Substitutions in an antibody Fv against a heavy-metal-associated domain

The starting design was an antibody Fv modelled against a heavy-metal-associated domain-containing protein from Armatimonadota, with its loops gathered around one helix. Every structure and every effect on binding described here was computed, and none was measured.

Target sequence: MATETVAFVAPDIHCDGCATSIRRSLGKMAGVQAVDVHVGDRTVTVSFDPGVISPASLRERLEQAGFPAE

Starting design: VH: EVKLVESGGGLVKPGGSLKLSCTASGITFSSRTMSWVRQIPEKRLEWVASITPDGNIYYPDSVKGRFTISRDNVRNILYLQMSSLRSEDTALYYCARVFTFSYWGQGTLVTVSS VL: DIVMTQAAFSNPVTLGTSASISCRSTKSVVDDGGITFLYWYLQKPGQSPQLLIYQASMLASGVPDRFSSSGSGTDFTLRISRVEAEDVGVYYCAQGLNYRWTFGGGTKLEIK

Here is the predicted structure of the unmutated complex.
């Protein structure tokens, strides 16, 4: 089982409520193993199985959730 | 700025074929779902094709089997190959990114008429 | 597919007053991750559609906060407080659940 990690900077993250929404939206995707949201530097770090899901799909999901990445 | 420019529209007879192009700039094209949406003047908008960053493709039943969406991520070009065209395909065809940062081109007119 | 229904015309409004535009879907537009795939677009005369509202209630970048939207899984309302002349156009609701987009027929906003 493979694990990779990707980080996104999402400037619209401003509070713990944003972090909760992001963890819910990304955490339910198949292939996502962990979602860490760092409100202070507006960064989302995702651990995932690259055989199941891609960074492009994760970025698109983050955008759909209202927190588009740079 | 994001700029989407469609081309390739024109007059074509029923049963004919036409290929539309859309050149994109100002976005990370390869990481975005791109779509074609058409509009008969002063009538409803109709989605006709989408292609995801992972290469998944979606069509409504009205065009499935007749239209093919594709993309060139090197040149940032979205394509719509249309075949077996019918009079009801007459519309202004927009290239669009339709989610949170929705951007639309100005459209290219396709007229299917004898 | 999910059918989106709108009235073709709003009641004409006086500048500076409020307008409401309704949209109804035949099925819920909420996915299994909790995202509501409900969008509002404005098409001004002679222009391409522009996004006003995404995720049922979120203002798109650059949209004034006099626009708002409310609703639940099948019934949605766009409200415009203090209508301005630049708000004239056709308002479309749309859903994008599972990448299968459908649009309402559009509601034309008219100024008295």
């Amino acid at each position: 089982m493979a694990t990779e990690t990707v980080a996104f900077v999402a400037p619209d993250i401003h509070c713990d409520g944003c972090a909760t929404s992001i963890r819910r939206s990304l955490g339910k995707m198949a292939g996502v193993q962990a979602v860490d949201v760092h409100v202070g530097d507006r960064t989302v770090t995702v651990s995932f199985d690259p055989g199941v899901i891609s960074p492009a799909s994760l970025r698109e999901r983050l955008e759909q959730a209202g927190f588009p990445a740079e | 700025e994001v700029k989407l420019v469609e081309s390739g529209g024109g007059l074509v007879k029923p049963g004919g074929s036409l290929k539309l192009s859309c050149t994109a700039s100002g976005i990370t094209f390869s990481s975005r779902t791109m779509s074609w949406v058409r509009q008969i003047p002063e009538k409803r908008l109709e989605w006709v094709a989408s292609i995801t960053p992972d290469g998944n493709i979606y069509y409504p039943d009205s065009v499935k089997g007749r239209f093919t969406i594709s993309r060139d991520n090197v040149r940032n070009i979205l394509y719509l190959q249309m075949s077996s065209l019918r009079s009801e395909d007459t519309a202004l065809y927009y290239c669009a990114r339709v989610f949170t940062f929705s951007y639309w081109g100005q459209g290219t007119l396709v007229t299917v008429s004898s | 597919d999910i059918v989106m229904t709108q009235a073709a015309f709003s009641n004409p409004v006086t500048l500076g007053t409020s307008a409401s535009i309704s949209c109804r879907s035949t099925k819920s537009v909420v996915d299994d991750g909790g995202i509501t795939f409900l969008y509002w677009y404005l098409q001004k005369p002679g222009q391409s559609p522009q996004l006003l509202i995404y995720q049922a209630s979120m203002l798109a970048s650059g949209v004034p906060d006099r626009f708002s939207s409310s609703g639940s899984g099948t019934d949605f309302t766009l409200r415009i407080s203090r209508v301005e002349a630049e708000d004239v156009g056709v308002y479309y609701c749309a859903q994008g659940l599972n990448y299968r987009w459908t649009f309402g027929g559009g509601t034309k906003l008219e100024i008295k």

H: and L: mark the antibody's heavy and light chains, and residues without a prefix belong to the target. Numbering is sequential along each chain and follows no antibody scheme.

On that helix, Glu60 hydrogen-bonded to H:Thr33 and L:Tyr99, while Arg61 formed a salt bridge with L:Asp31. Glu63 paired with H:Arg97 and also met H:Thr100 and H:Phe101. Gln64 lay against H:Phe99, L:Phe37 and L:Ile35, which also covered Arg61 and Ala65. CDR-H2 reached Ser54, Ala56 and Ser57.

The first design carried L:p.Tyr99Glu in CDR-L3 and was predicted to bind much more weakly than the start. The tyrosine had hydrogen-bonded to Glu60, whereas the variant had no reliable pose. Replacing a hydrogen-bond donor with a carboxylate beside another carboxylate probably turned attraction into repulsion.

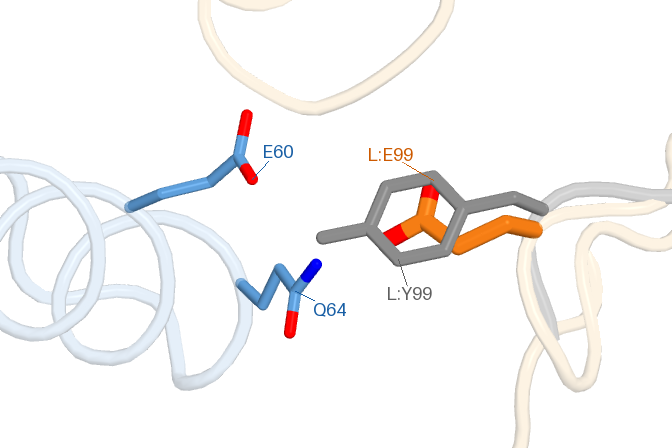
L:p.Tyr99Glu overlaid on the earlier pose, with the old side chain in gray, the new one in orange and target residues Glu60 and Gln64 in blue. These views use one predicted model apiece and draw its polar contacts as dashes; the text counts only contacts that most of the models share.

Combining H:p.Pro53Tyr in CDR-H2 with L:p.Ile35Gln in CDR-L1 gave far weaker predicted binding than the start. The proline had rested on Ala56, and the isoleucine on Arg61, Gln64 and Ala65. This variant could not be placed with confidence, so added bulk at one site, lost hydrophobic surface at the other, or both could have been responsible.

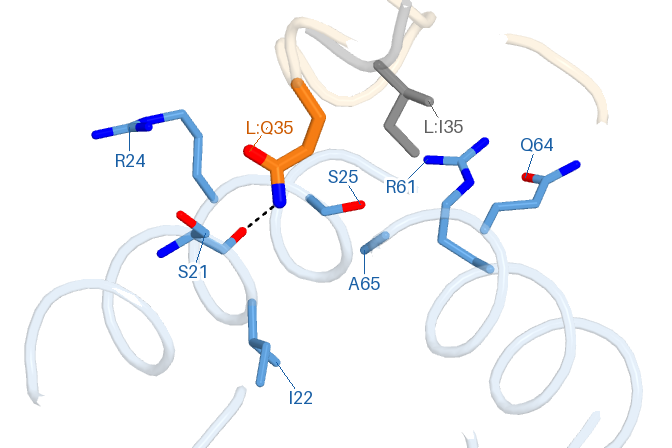
L:p.Ile35Gln with target residues including Ser25, Arg61, Gln64 and Ala65.

With H:p.Val98Gly in CDR-H3 and L:p.Tyr54Leu in the framework, the Fv was predicted to bind more tightly, and this became the best design so far. The valine had made no steady contact and the glycine only grazed Glu63; tyrosine and leucine both just brushed Gly66. More happened nearby: H:Phe99 traded packing on Gln64 for a backbone hydrogen bond to Glu63, H:Asn56 bonded to Glu60, and H:Asp54 packed against Ala56. Smaller side chains may have let the loops settle differently, though neither substitution could be credited alone.

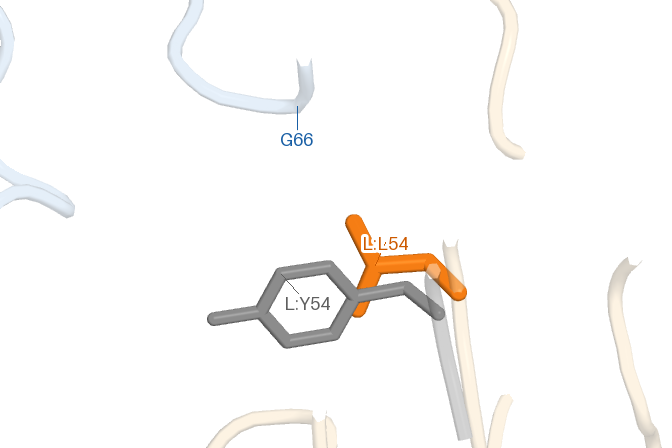
L:p.Tyr54Leu beside Gly66, with the old binder overlaid on the new pose.

H:p.Asp54Phe in CDR-H2 plus L:p.Gly33Tyr in CDR-L1 was predicted to bind far more weakly than the best design so far. The phenylalanine kept the aspartate's Ala56 contact and added Arg59. The tyrosine packed on Lys28, where glycine had skimmed Arg24, Ser25, Lys28 and Arg61. However, L:Ile35 came off Arg61 and Gln64, suggesting that the rings gained peripheral contacts at the expense of central ones.

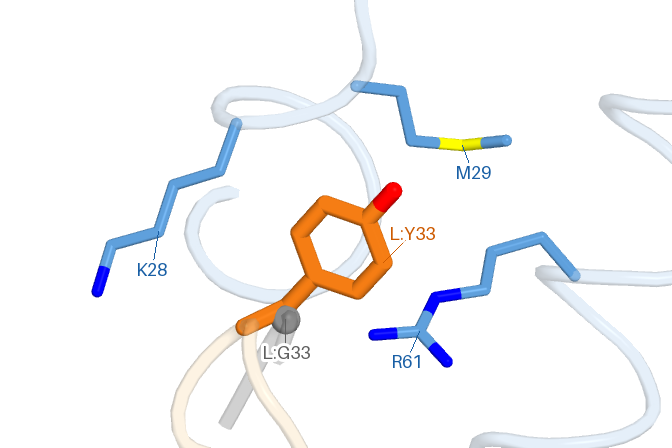
L:p.Gly33Tyr with Lys28, Met29 and Arg61.

For L:p.Ile35Arg alone, the prediction was much weaker binding. In the best design so far, the isoleucine bridged two helices, touching Ser25 on one and Arg61, Gln64 and Ala65 on the other. Arginine gave no dependable pose. A long, positive side chain was probably a poor fit for a snug site bordered by Arg61.

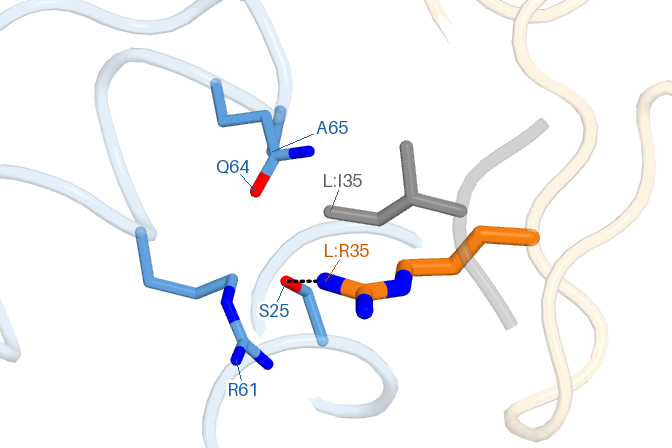
L:p.Ile35Arg with Ser25, Arg61, Gln64 and Ala65.

A design with L:p.Asp31Asn and L:p.Gly34Ile, both in CDR-L1, was predicted to bind more weakly. Asparagine reduced the Arg61 salt bridge to a hydrogen bond. The new isoleucine reached Arg24 and Lys28, where glycine had had no steady partner, but neighbouring L:Ile35 lost Arg61, Gln64 and Ala65. Either the missing charge or a shifted loop could have outweighed the new packing.

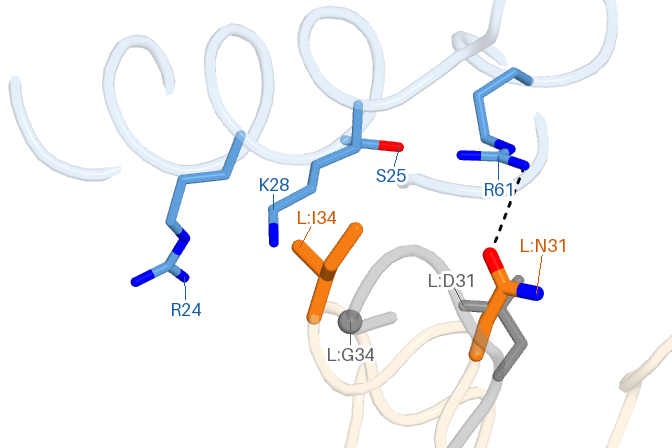
L:p.Gly34Ile and L:p.Asp31Asn with Arg24, Ser25, Lys28 and Arg61.

H:p.Phe99Gly in CDR-H3 made predicted binding far weaker. The phenylalanine had packed against Glu60 and Glu63 and bonded to Glu63 through its backbone, while glycine kept only a faint touch on Glu63. CDR-H2 also lost its Ala56 contact and the hydrogen bonds from H:Asn56 and H:Tyr58 to Glu60. The ring seemed to support the surrounding interface as well as supplying its own surface.

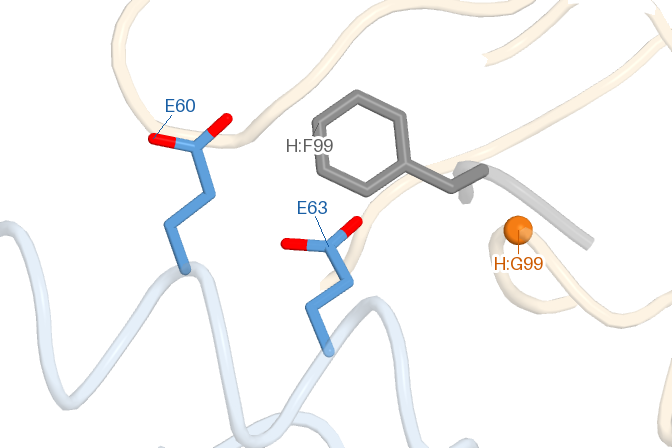
H:p.Phe99Gly with Glu60 and Glu63.

Next came H:p.Asp54Trp with L:p.Ile35Tyr, a pair predicted to bind much more weakly. Tryptophan extended the Ala56 contact to Arg59 and Glu60. The tyrosine held on to Ser25 and Ala65 but missed Arg61 and Gln64, and L:Gln55 stopped packing on Ala65. As in the earlier aromatic pair, a wider CDR-H2 footprint came with a poorer hold by L:35, although the two effects could not be separated.

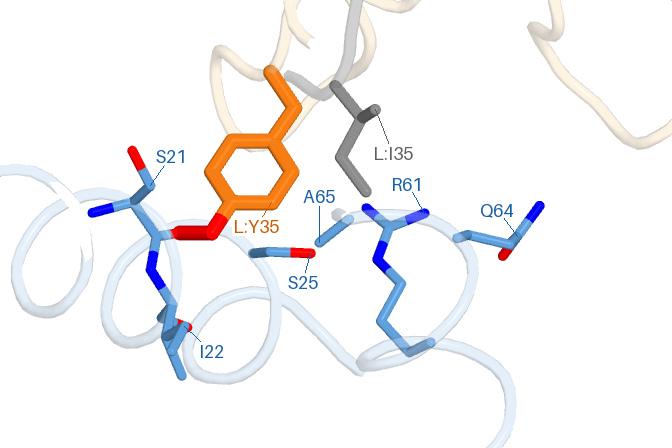
L:p.Ile35Tyr with target residues including Ser25, Arg61, Gln64 and Ala65.

H:p.Tyr58Trp in CDR-H2 left predicted binding about the same and was not kept. The tyrosine had packed against Glu60 and hydrogen-bonded to it, while tryptophan hardly reached it. L:Gln55 lost a bond to the Ala65 backbone, and H:Phe99 regained Gln64. This particular bond to Glu60 appeared dispensable, perhaps because the glutamate had other partners.

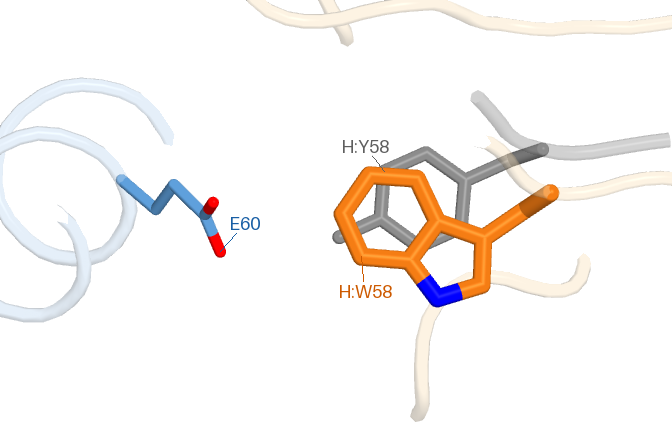
H:p.Tyr58Trp beside Glu60.

The design carrying H:p.Thr52Arg, also in CDR-H2, was predicted to bind more weakly. Arginine retained the threonine's packing on Glu60 and added a salt bridge to it. Yet H:Asn56 and H:Tyr58 both lost their bonds to Glu60, and H:Asp54 left Ala56. The long side chain probably displaced existing partners, so matching the charge brought no net benefit.

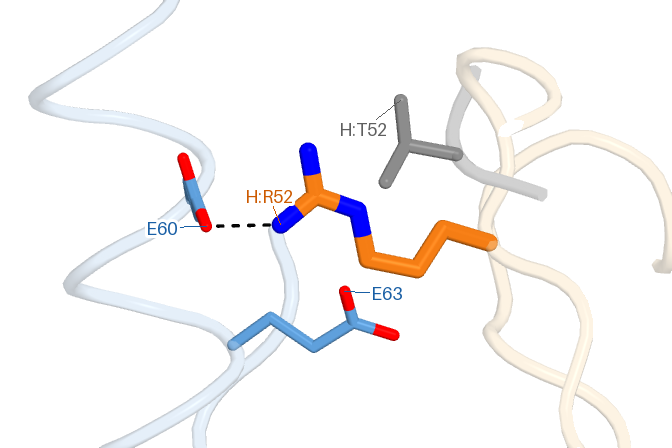
H:p.Thr52Arg with Glu60 and Glu63.

L:p.Met58Ile in CDR-L2 was predicted to bind more tightly and joined the two earlier substitutions in the best design so far. Methionine and isoleucine both packed against Phe67, in the loop after the central helix; the stiffer, branched side chain may have fitted that ring better. Elsewhere, H:Arg32 gained Pro68, H:Thr33 made a backbone bond to Glu63 and H:Phe99 gained Gln64, while heavy-chain contacts with Ala56, Glu60 and Glu70 were lost. Those same gains had appeared in less successful designs, so they did not explain the result by themselves.

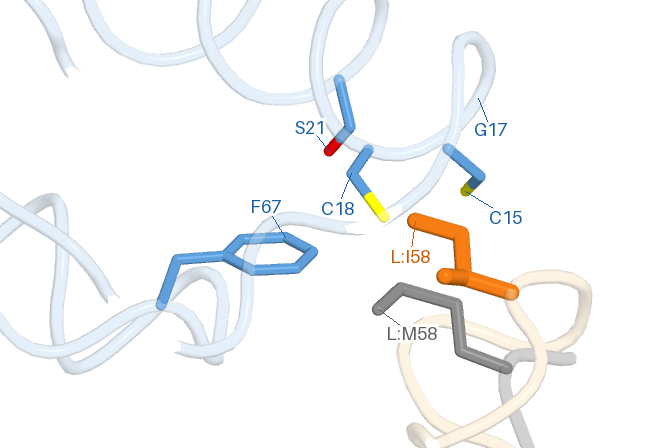
L:p.Met58Ile with Phe67 and nearby Cys15, Gly17, Cys18 and Ser21.

Pairing H:p.Gly98Pro with the reversion L:p.Leu54Tyr produced far weaker predicted binding than the updated best design so far. Proline lost the glycine's light touch on Glu63. The leucine had by now packed on both Gly66 and Phe67, but tyrosine met only Gly66. Proline's restricted backbone may have distorted CDR-H3, or the tyrosine may have fitted poorly against the target loop.

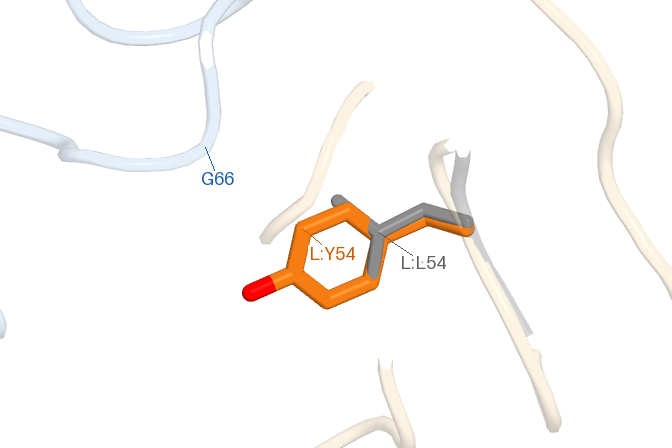
L:p.Leu54Tyr beside Gly66, with the old binder overlaid on the new pose.

H:p.Arg97His in CDR-H3 together with L:p.Ile35Val was predicted to bind much more weakly. The arginine no longer had its original salt bridge and only grazed Asp12, and histidine made no steady contact. Valine kept Ser25 and Arg61 but fell short of Gln64 and Ala65, and L:Ser61 lost His14. Being one carbon shorter at L:35 was a plausible cause, though the histidine could also have contributed.

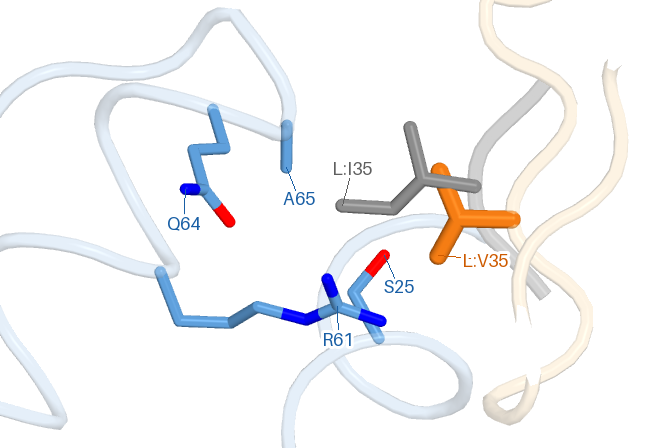
L:p.Ile35Val with Ser25, Arg61, Gln64 and Ala65.

With L:p.Tyr99Ile, the Fv was predicted to bind far more weakly. Isoleucine packed against Gln64 but could not replace the tyrosine's hydrogen bond to Glu60. H:Tyr58 picked up a bond to Glu60, while L:Gly33 lost its backbone bond to Arg61, L:Ile35 lost Gln64 and L:Leu54 lost Phe67. Taken with the glutamate variant, this suggested that the position needed tyrosine's reach and hydrogen-bond donor.

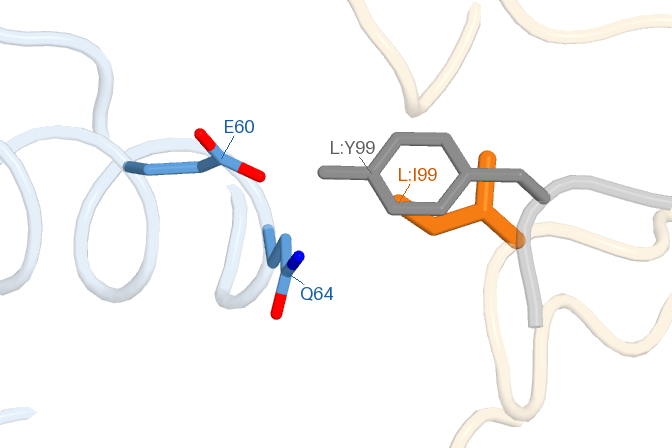
L:p.Tyr99Ile with Glu60 and Gln64.

Two CDR-H3 substitutions, H:p.Arg97Gln and H:p.Phe99Tyr, gave tighter predicted binding, and both were carried into the best design so far. Glutamine gave up the arginine's marginal contact with Asp12, and tyrosine packed on Glu63 and Gln64 just as phenylalanine had. The one new contact was a hydrogen bond from H:Ser31 to the Ala69 backbone. A slight reseating of the heavy chain was possible, but the contacts did not reveal which substitution helped.

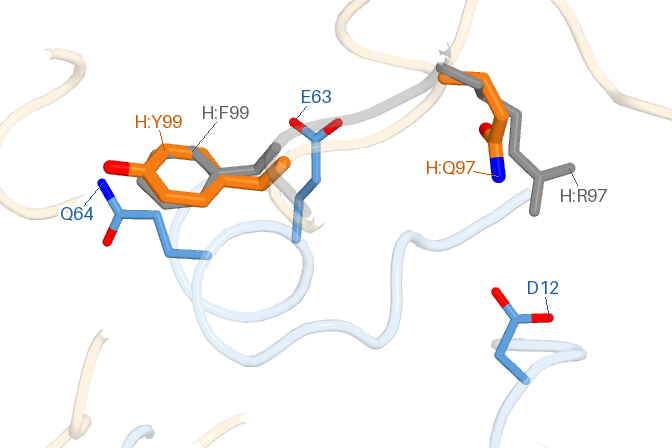
H:p.Phe99Tyr and H:p.Arg97Gln with Asp12, Glu63 and Gln64.

Against that design, H:p.Tyr99Leu with L:p.Tyr99Phe was predicted to bind more weakly. The heavy-chain leucine still packed on Glu63 and Gln64. The light-chain tyrosine had hydrogen-bonded to both Glu60 and Gln64, and phenylalanine only brushed them. Loss of that hydroxyl fitted the other results at L:99, although the smaller heavy-chain residue may have shared the cost.

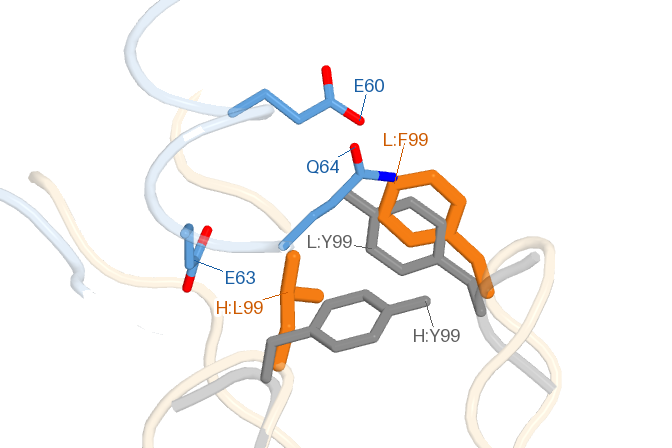
H:p.Tyr99Leu and L:p.Tyr99Phe with Glu60, Glu63 and Gln64.

L:p.Leu54Asn made essentially no difference to predicted binding, and the leucine stayed. Asparagine exchanged packing on Gly66 and Phe67 for a hydrogen bond to the Ala65 backbone, and H:Tyr99 gained a backbone bond to Glu63. Backbone groups at the end of a helix are often free to accept a partner, which may be why a polar residue served as well as a hydrophobic one of similar size.

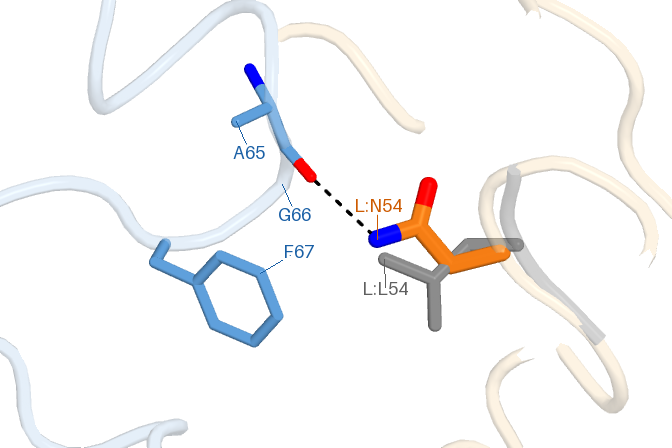
L:p.Leu54Asn with Ala65, Gly66 and Phe67.

The best design overall carried H:p.Arg97Gln, H:p.Val98Gly, H:p.Phe99Tyr, L:p.Tyr54Leu and L:p.Met58Ile. It had a confidently modelled interface and was predicted to bind much more tightly than the start.

Final design: VH: EVKLVESGGGLVKPGGSLKLSCTASGITFSSRTMSWVRQIPEKRLEWVASITPDGNIYYPDSVKGRFTISRDNVRNILYLQMSSLRSEDTALYYCAQGYTFSYWGQGTLVTVSS VL: DIVMTQAAFSNPVTLGTSASISCRSTKSVVDDGGITFLYWYLQKPGQSPQLLILQASILASGVPDRFSSSGSGTDFTLRISRVEAEDVGVYYCAQGLNYRWTFGGGTKLEIK

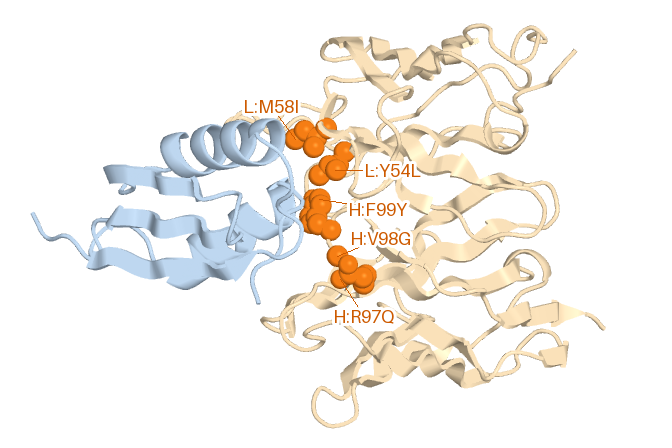
The whole final complex, with the target in pale blue, the binder in pale orange and the side chains that differ from the start as orange spheres.

For this target, the predictions favored a close hold on the helix from Glu60 to Ala65. That meant tyrosine at L:99 to hydrogen-bond with Glu60 and Gln64, and isoleucine at L:35 to span Ser25, Arg61, Gln64 and Ala65. It also meant a substantial side chain at H:99, preferably aromatic, over Glu63 and Gln64. L:Asp31 and the L:Gly33 backbone held Arg61, and H:Thr33 held Glu63.

Around that core, the final design reached Pro68 and Ala69 through CDR-H1, and His14 and Ser21 through CDR-L2. The predictions favored isoleucine over methionine at L:58 and accepted either leucine or asparagine at L:54. Glycine at H:98 and glutamine at H:97 belonged to the favored combination, but neither was tested alone.

The predictions argued against a negative charge at L:99, against arginine at L:35 or H:52, and against removing the H:99 side chain. Designs with bulky residues at H:53, H:54, L:33 or L:34 also fared poorly, though always with a second substitution present. New contacts at the rim, and even a new salt bridge, did not improve predicted binding when they came at the cost of the existing hold on the central helix.